User: How does this 65-residue minibinder sit on its target, a DUF1572 domain-containing protein from Bacteroidota?

Starting design: MARLKKAFDRFLMLYVNGAKDYYNSPEFKDFVAELAEYLGMPSAEALEKADLDEIFRLYREAKAQ

Target: MRNSYLESVIKQITYYKSLGDKTFCQLTKEQLFFQQNNESNSIAIIVKHIAGNMLSRWTNIFTEDGEKSWRNRDDEFVNTFTSKEAMIAYWEKGWSTFSNTLNSLNEKDLERIIYIRNQGHTVTEAINRQICHYPYHIGQIVFLGKMLQNENWESLSIPKNSSKQYNQEKFNIEKSRKHFTDDL

Computed backbone of the complex, before any changes:
Amino acid sequence: MRNSYLESVIKQITYYKSLGDKTFCQLTKEQLFFQQNNESNSIAIIVKHIAGNMLSRWTNIFTEDGEKSWRNRDDEFVNTFTSKEAMIAYWEKGWSTFSNTLNSLNEKDLERIIYIRNQGHTVTEAINRQICHYPYHIGQIVFLGKMLQNENWESLSIPKNSSKQYNQEKFNIEKSRKHFTDDL
Amino acid sequence: MARLKKAFDRFLMLYVNGAKDYYNSPEFKDFVAELAEYLGMPSAEALEKADLDEIFRLYREAKAQ
Repeated sequence: MRNSYLESVIKQITYYKSLGDKTFCQLTKEQLFFQQNNESNSIAIIVKHIAGNMLSRWTNIFTEDGEKSWRNRDDEFVNTFTSKEAMIAYWEKGWSTFSNTLNSLNEKDLERIIYIRNQGHTVTEAINRQICHYPYHIGQIVFLGKMLQNENWESLSIPKNSSKQYNQEKFNIEKSRKHFTDDL
Repeated sequence: MARLKKAFDRFLMLYVNGAKDYYNSPEFKDFVAELAEYLGMPSAEALEKADLDEIFRLYREAKAQ
């Protein structure tokens, strides 16, 4: 029997990854690499940061610290991509590592201690830490994508002027147990 | 496909870590050689000259088969 916490986490991160995926599909290479100024992050830089973080946090969680010795966090904020396909490949590698680790966990693993920079976390605490971190950055990705596409942006959620219709459809259905991402 | 995926992963990490002369690296040469072999090309020369988006696109298509 799947733990409802782990099931919900997996469904939520799958949804949030898809928001990034749908943003990249709408954008050119030039838009993905665009920086408003030297102090701002491009979408590509944010992708580099997220995927690098995932590789560090979610590889060998029970035997290695979540801040791997090979990680150079400062380099994550320097754009090195010259290829959209390479950026997407790295995004997929990070998410695959995270998803595979989550799928390998069971309920009894949730109270085990893992370490990030020598700080002990239950697995639950470490998951919660990262599922707040990744959507924060995905919000930045979506915001930048929408800004860059302007009028051409294809909505990823309930269209701005459709909320009433969406609510009417939901409240016409009998109460049931469902994850909010199942219909998205 | 296993050798190709392993060569791809090694090159991707080198590239992401900012190697400016990635096209001279053993990782790049190994990746394009494995990709050329998988695709049935007579040599890796065409891939060595291709832009990176084309190389990664060919890999993605090869993986989907």

Expert: It docks through helices 1 and 4. On helix 1, L12, M13, Y15 and V16 cover a patch around target F81 and Y90, while D9 pairs with target K93. On helix 4, L52, D53, F56 and R60 meet target S83 through A86. All structures here are modeled, so every effect on binding is a prediction.

User: In the first round, is the variant with Y15→F, L52→Q and R57→S a stronger binder than the start?

Expert: No, it is predicted to be far weaker, with no reliable pose. Binder Y15 rests against target F81 and A86 and hydrogen-bonds to T82 and S83. Phenylalanine keeps the ring but lacks the hydroxyl. That may matter, but binder L52's packing on target S83 and R57's faint contact with target E85 are also at stake.

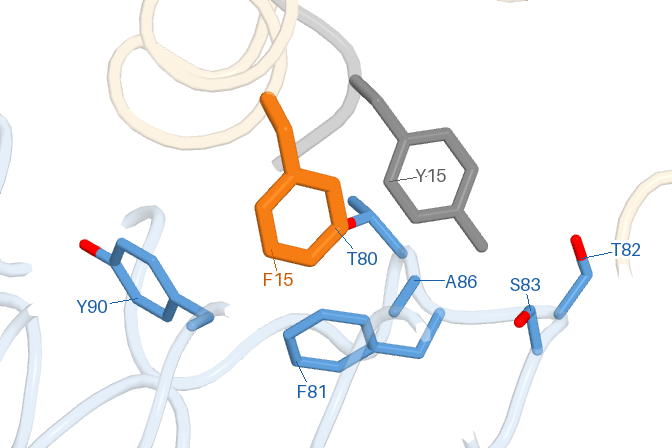
Y15→F overlaid on the earlier pose, with the old side chain gray, the new one orange and target residues, including F81, T82, S83 and A86, blue. In every panel, a dashed line is a polar contact in that particular model; the text follows the consensus of the predictions, so the two can differ.

User: Does F56→H make the association less stable?

Expert: Yes, much less stable in the prediction, which finds no convincing placement. Binder F56 lies against target E85 and A86. Histidine is smaller and more polar, and probably covers that helix surface poorly.

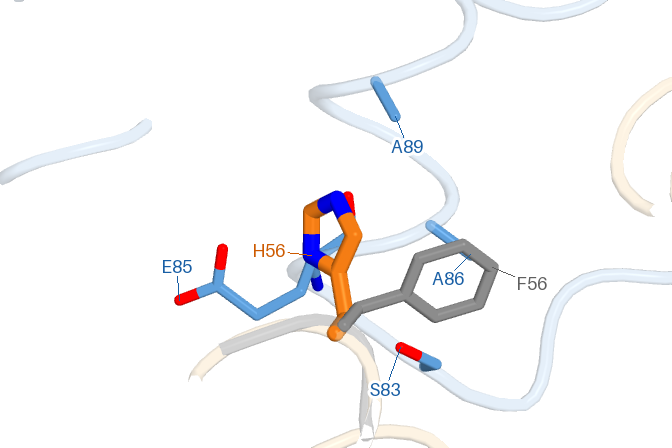
F56→H overlaid on the earlier pose, beside target E85, A86 and A89.

User: Does D53→Q improve binding?

Expert: No, a large regression is predicted, and the pose is uncertain. Binder D53 forms a salt bridge with target K29 and hydrogen-bonds to S83 and the backbone of K84 and E85. A short carboxylate suits the exposed amides where a helix begins, and longer, neutral glutamine likely cannot match it.

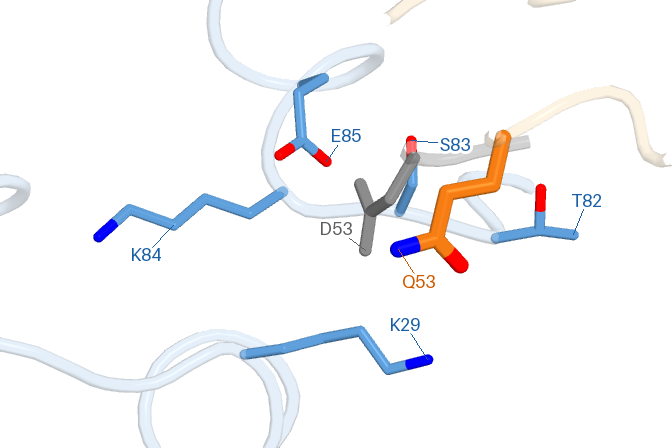
D53→Q with target K29, S83, K84 and E85.

User: Is the D53→W variant a stronger binder?

Expert: No, it is computed to be far weaker, without a dependable pose. Tryptophan has no charge to offer target K29 and is probably too bulky for the polar niche beside S83.

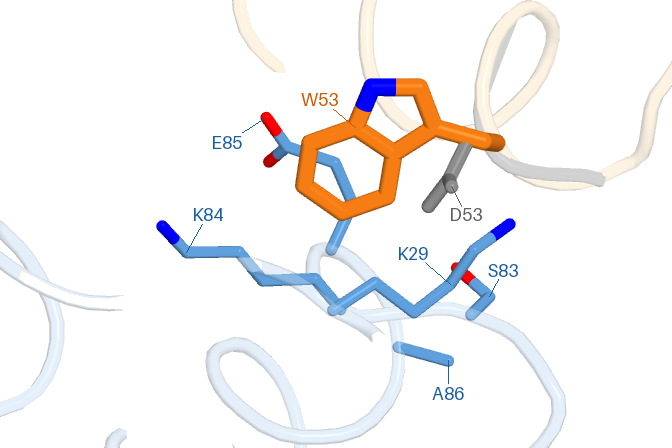
D53→W overlaid on the earlier pose, near target K29, S83, K84 and E85.

User: Does K5→E destabilize the complex?

Expert: No, the predicted association becomes more stable, so this variant becomes the template, the design that further mutations build on. Neither side chain at this helix 1 position steadily touches the target. Elsewhere, binder M13 trades target L55 and Y90 for W70, and binder L12 loses target A89. Binder D53 and F56 gain packing on target E85 and A89, respectively. These shifts do not clearly explain the gain, though a more negative binder may suit this lysine-rich site.

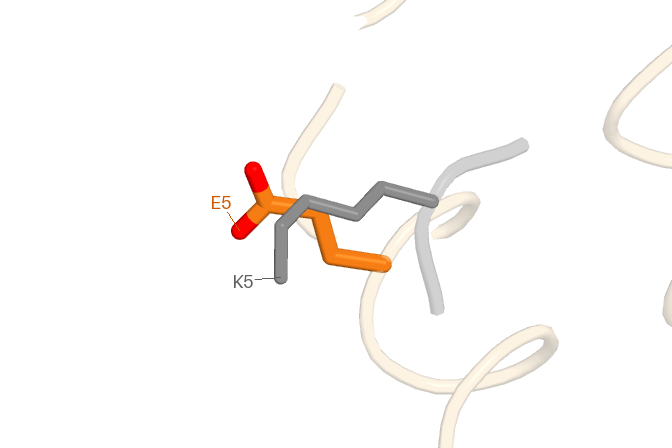
K5→E, with no target residue close enough to draw.

User: Do L12→F, G18→D and F56→L together improve binding?

Expert: No, they bring a large predicted regression and no trustworthy pose. In the template, L12 lies against target Y90 and K93, loop residue G18 grazes target T80, and F56 covers target E85, A86 and A89. Crowding at 12, lost flexibility at 18 or the missing ring at 56 could each contribute.

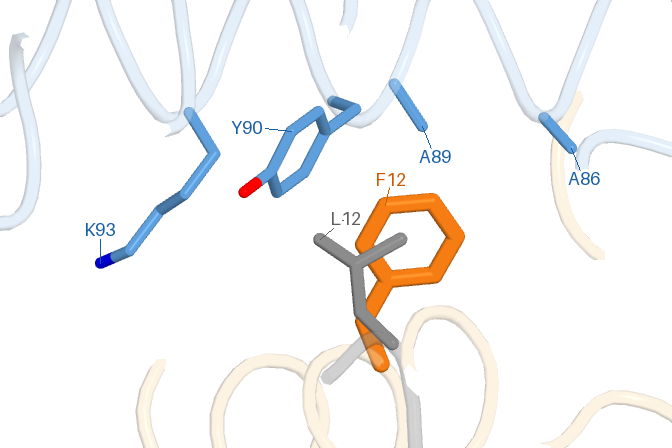
L12→F with target A86, A89, Y90 and K93.

User: Is the Y15→R variant stronger than the template?

Expert: No, it is expected to bind far more weakly, and its placement is unresolved. Flexible, charged arginine probably cannot reproduce tyrosine's fit against target F81 and A86 or its hydrogen bonding to T82.

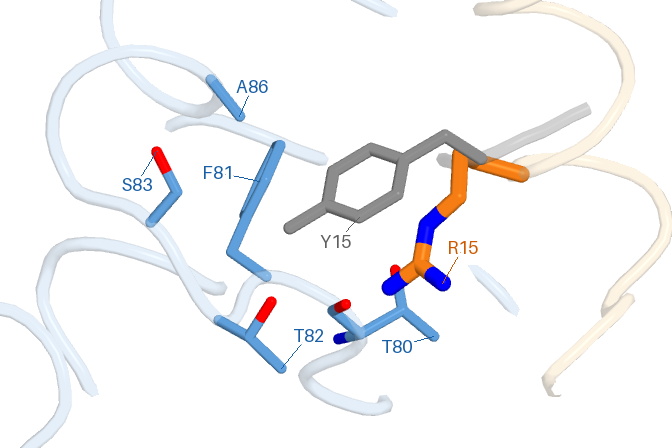
Y15→R overlaid on the earlier pose, beside target F81, T82 and A86.

User: Does A19→V make the association less stable?

Expert: No, predicted stability is about the same, and the template stays. Neither alanine nor the larger valine makes lasting target contact from this loop.

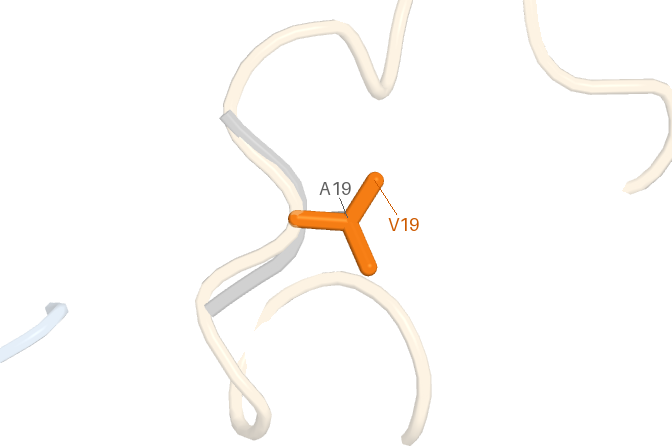
A19→V, with no target residue in drawing range.

User: Is G18→E an improvement in binding?

Expert: No, it is a predicted regression. Glycine's light touch on target T80 disappears, and glutamate finds no steady partner. Binder A19 meets T80 instead, L12 regains target A89, and M13 moves from target W70 to L55. The loop may need glycine's backbone freedom.

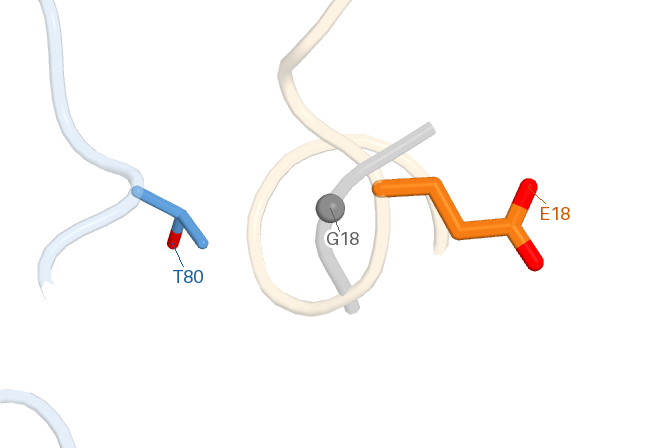
G18→E with target T80.

User: Do A2→S, N17→Q and S25→T make a stronger binder?

Expert: No, the prediction is about equivalent, so they are not kept. Loop positions 2 and 25 remain off the interface, while the longer Q17 on helix 1 just brushes target W70. Binder M13 gains packing on target L55 and D53 a salt bridge to target K29, without evident benefit.

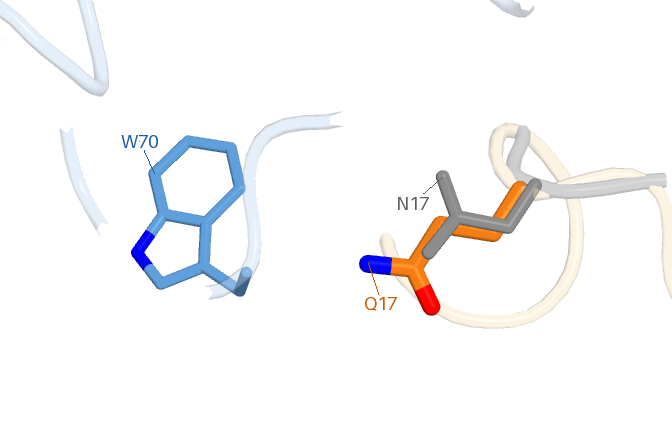
N17→Q with target W70.

User: Does V16→L destabilize the association?

Expert: Yes, it is modeled as less stable. Binder V16 nestles against target K48, F81 and Y90. Leucine keeps the backbone hydrogen bonds to target K48 and T80 but loses the K48 packing, although binder R60 gains contact with target I88 and A89. Compact valine seems to fit better.

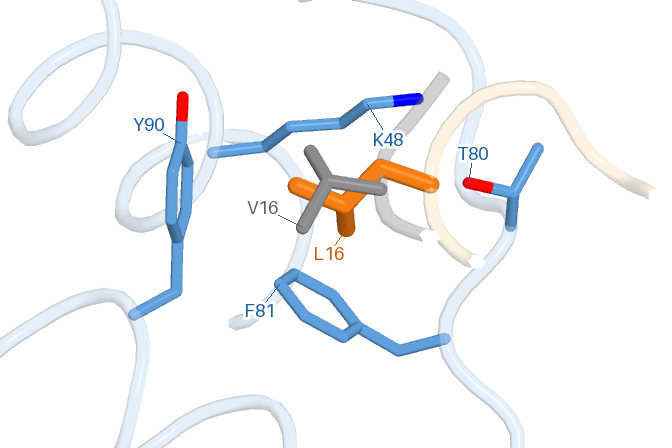
V16→L with target K48, T80, F81 and Y90.

User: Does A46→E improve binding?

Expert: No, predicted binding is neither better nor worse. This helix 3 position has no steady target contact before or after, so the added charge has no direct partner there. Binder L12 picks up target A89, while M13 loses target W70.

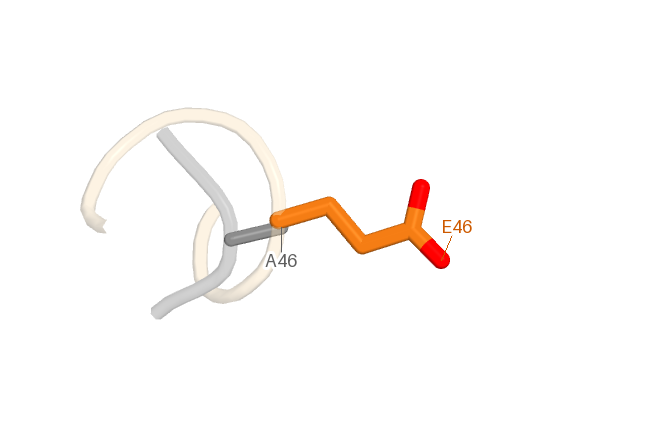
A46→E, with no target residue near enough to show.

User: Is the variant with A2→S alone a stronger binder?

Expert: No, it is computed to be about equivalent. Neither residue engages the target from the start of the chain. Binder L12 gains target A89 and M13 swaps target W70 for L55 and Y90, suggesting that methionine's exact partners matter little.

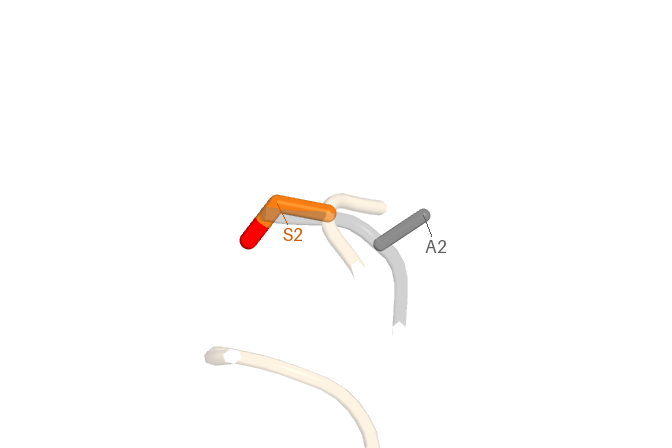
A2→S, with no target residue close enough to draw.

User: Do A2→S, F8→A and A19→V together make the association less stable?

Expert: No, it is predicted to become far more stable, and all three enter the template. F8 on helix 1 leans on target A89, a contact alanine gives up. Binder L12 now reaches A89 and leaves target K93, while Y15 regains a hydrogen bond to the target's S83 backbone. S2 and V19 make no steady contact.

A2→S and A19→V each change little alone, which points toward F8→A, perhaps because removing the ring lets helix 1 settle better. It is not tested alone, however, so a combined effect remains possible.

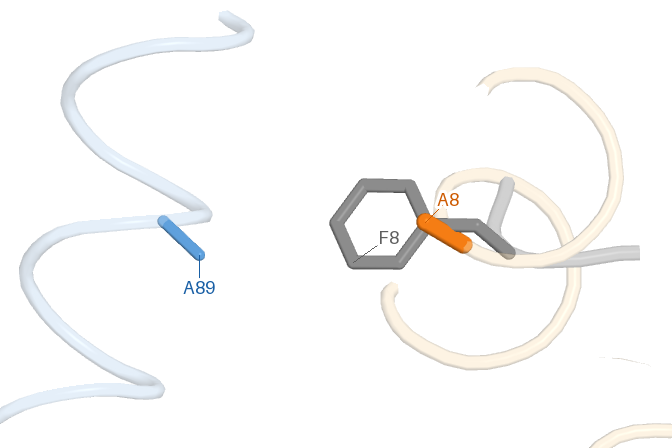
F8→A with target A89.

User: Does D53→P improve on this new template?

Expert: No, predicted binding falls sharply, leaving no credible pose. Proline lacks the carboxylate that engages target K29, S83 and the K84 and E85 backbone, and it may also distort helix 4.

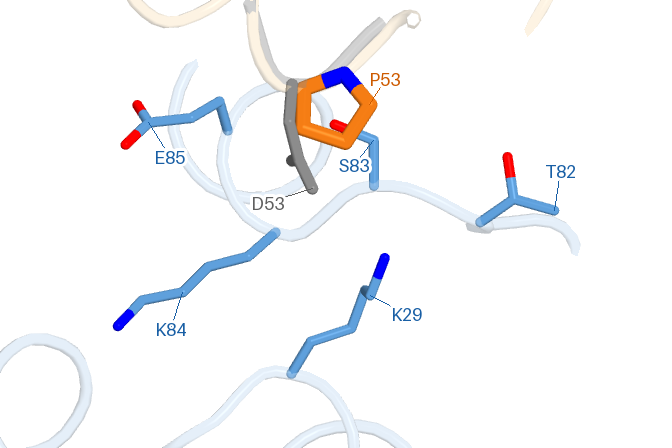
D53→P overlaid on the earlier pose, near target K29, S83, K84 and E85.

User: Is the variant with G18→N, D53→E and F56→Y a stronger binder?

Expert: No, it is predicted to be far weaker. Binder N18 gains packing and a hydrogen bond with target T80, and Y56 keeps phenylalanine's partners. Binder E53 retains the hydrogen bonds but loses the bridge to target K29 and sits near the like charge of target E85. Binder Y15 also loses its bond to target S83. Glutamate's extra length is a plausible cause, though this round does not isolate it.

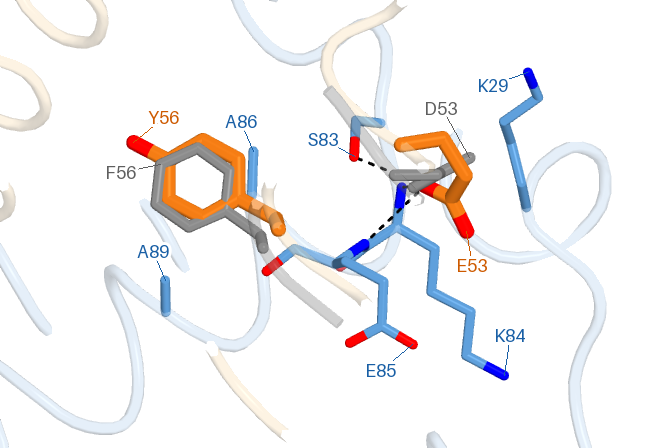
D53→E and F56→Y with target K29, S83, K84, E85, A86 and A89.

User: Which design comes out best, and what does this target want?

Expert: The best carries A2→S, K5→E, F8→A and A19→V, and is predicted to bind far better than the start, with a confidently modeled interface.

Final design: MSRLEKAADRFLMLYVNGVKDYYNSPEFKDFVAELAEYLGMPSAEALEKADLDEIFRLYREAKAQ

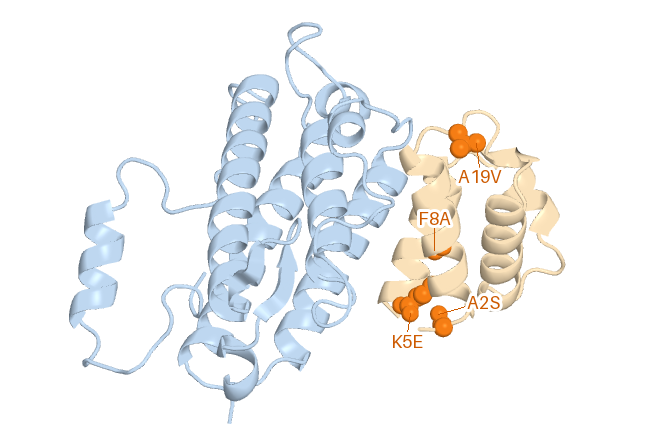
The final complex, with the target pale blue, the binder pale orange and side chains that differ from the start as orange spheres.

The predictions favor keeping the binder's central contacts: a short, acidic aspartate at 53 for target K29 and S83 through E85, tyrosine at 15 for target F81 through S83, compact valine at 16 against target K48, F81 and Y90, and a nonpolar phenylalanine ring at 56 over target E85, A86 and A89. Around them, binder L12 and M13 supply hydrophobic packing, while D9 and R60 pair with target K93 and E85, though none of these is tested alone.

They also favor glutamate at binder position 5, glycine at 18 and, alongside S2 and V19, a small alanine at 8. They argue against replacing D53, or placing arginine at 15, leucine at 16, glutamate at 18 or histidine at 56. The predicted gains come from the edge of the interface and beyond, with the central residues left intact.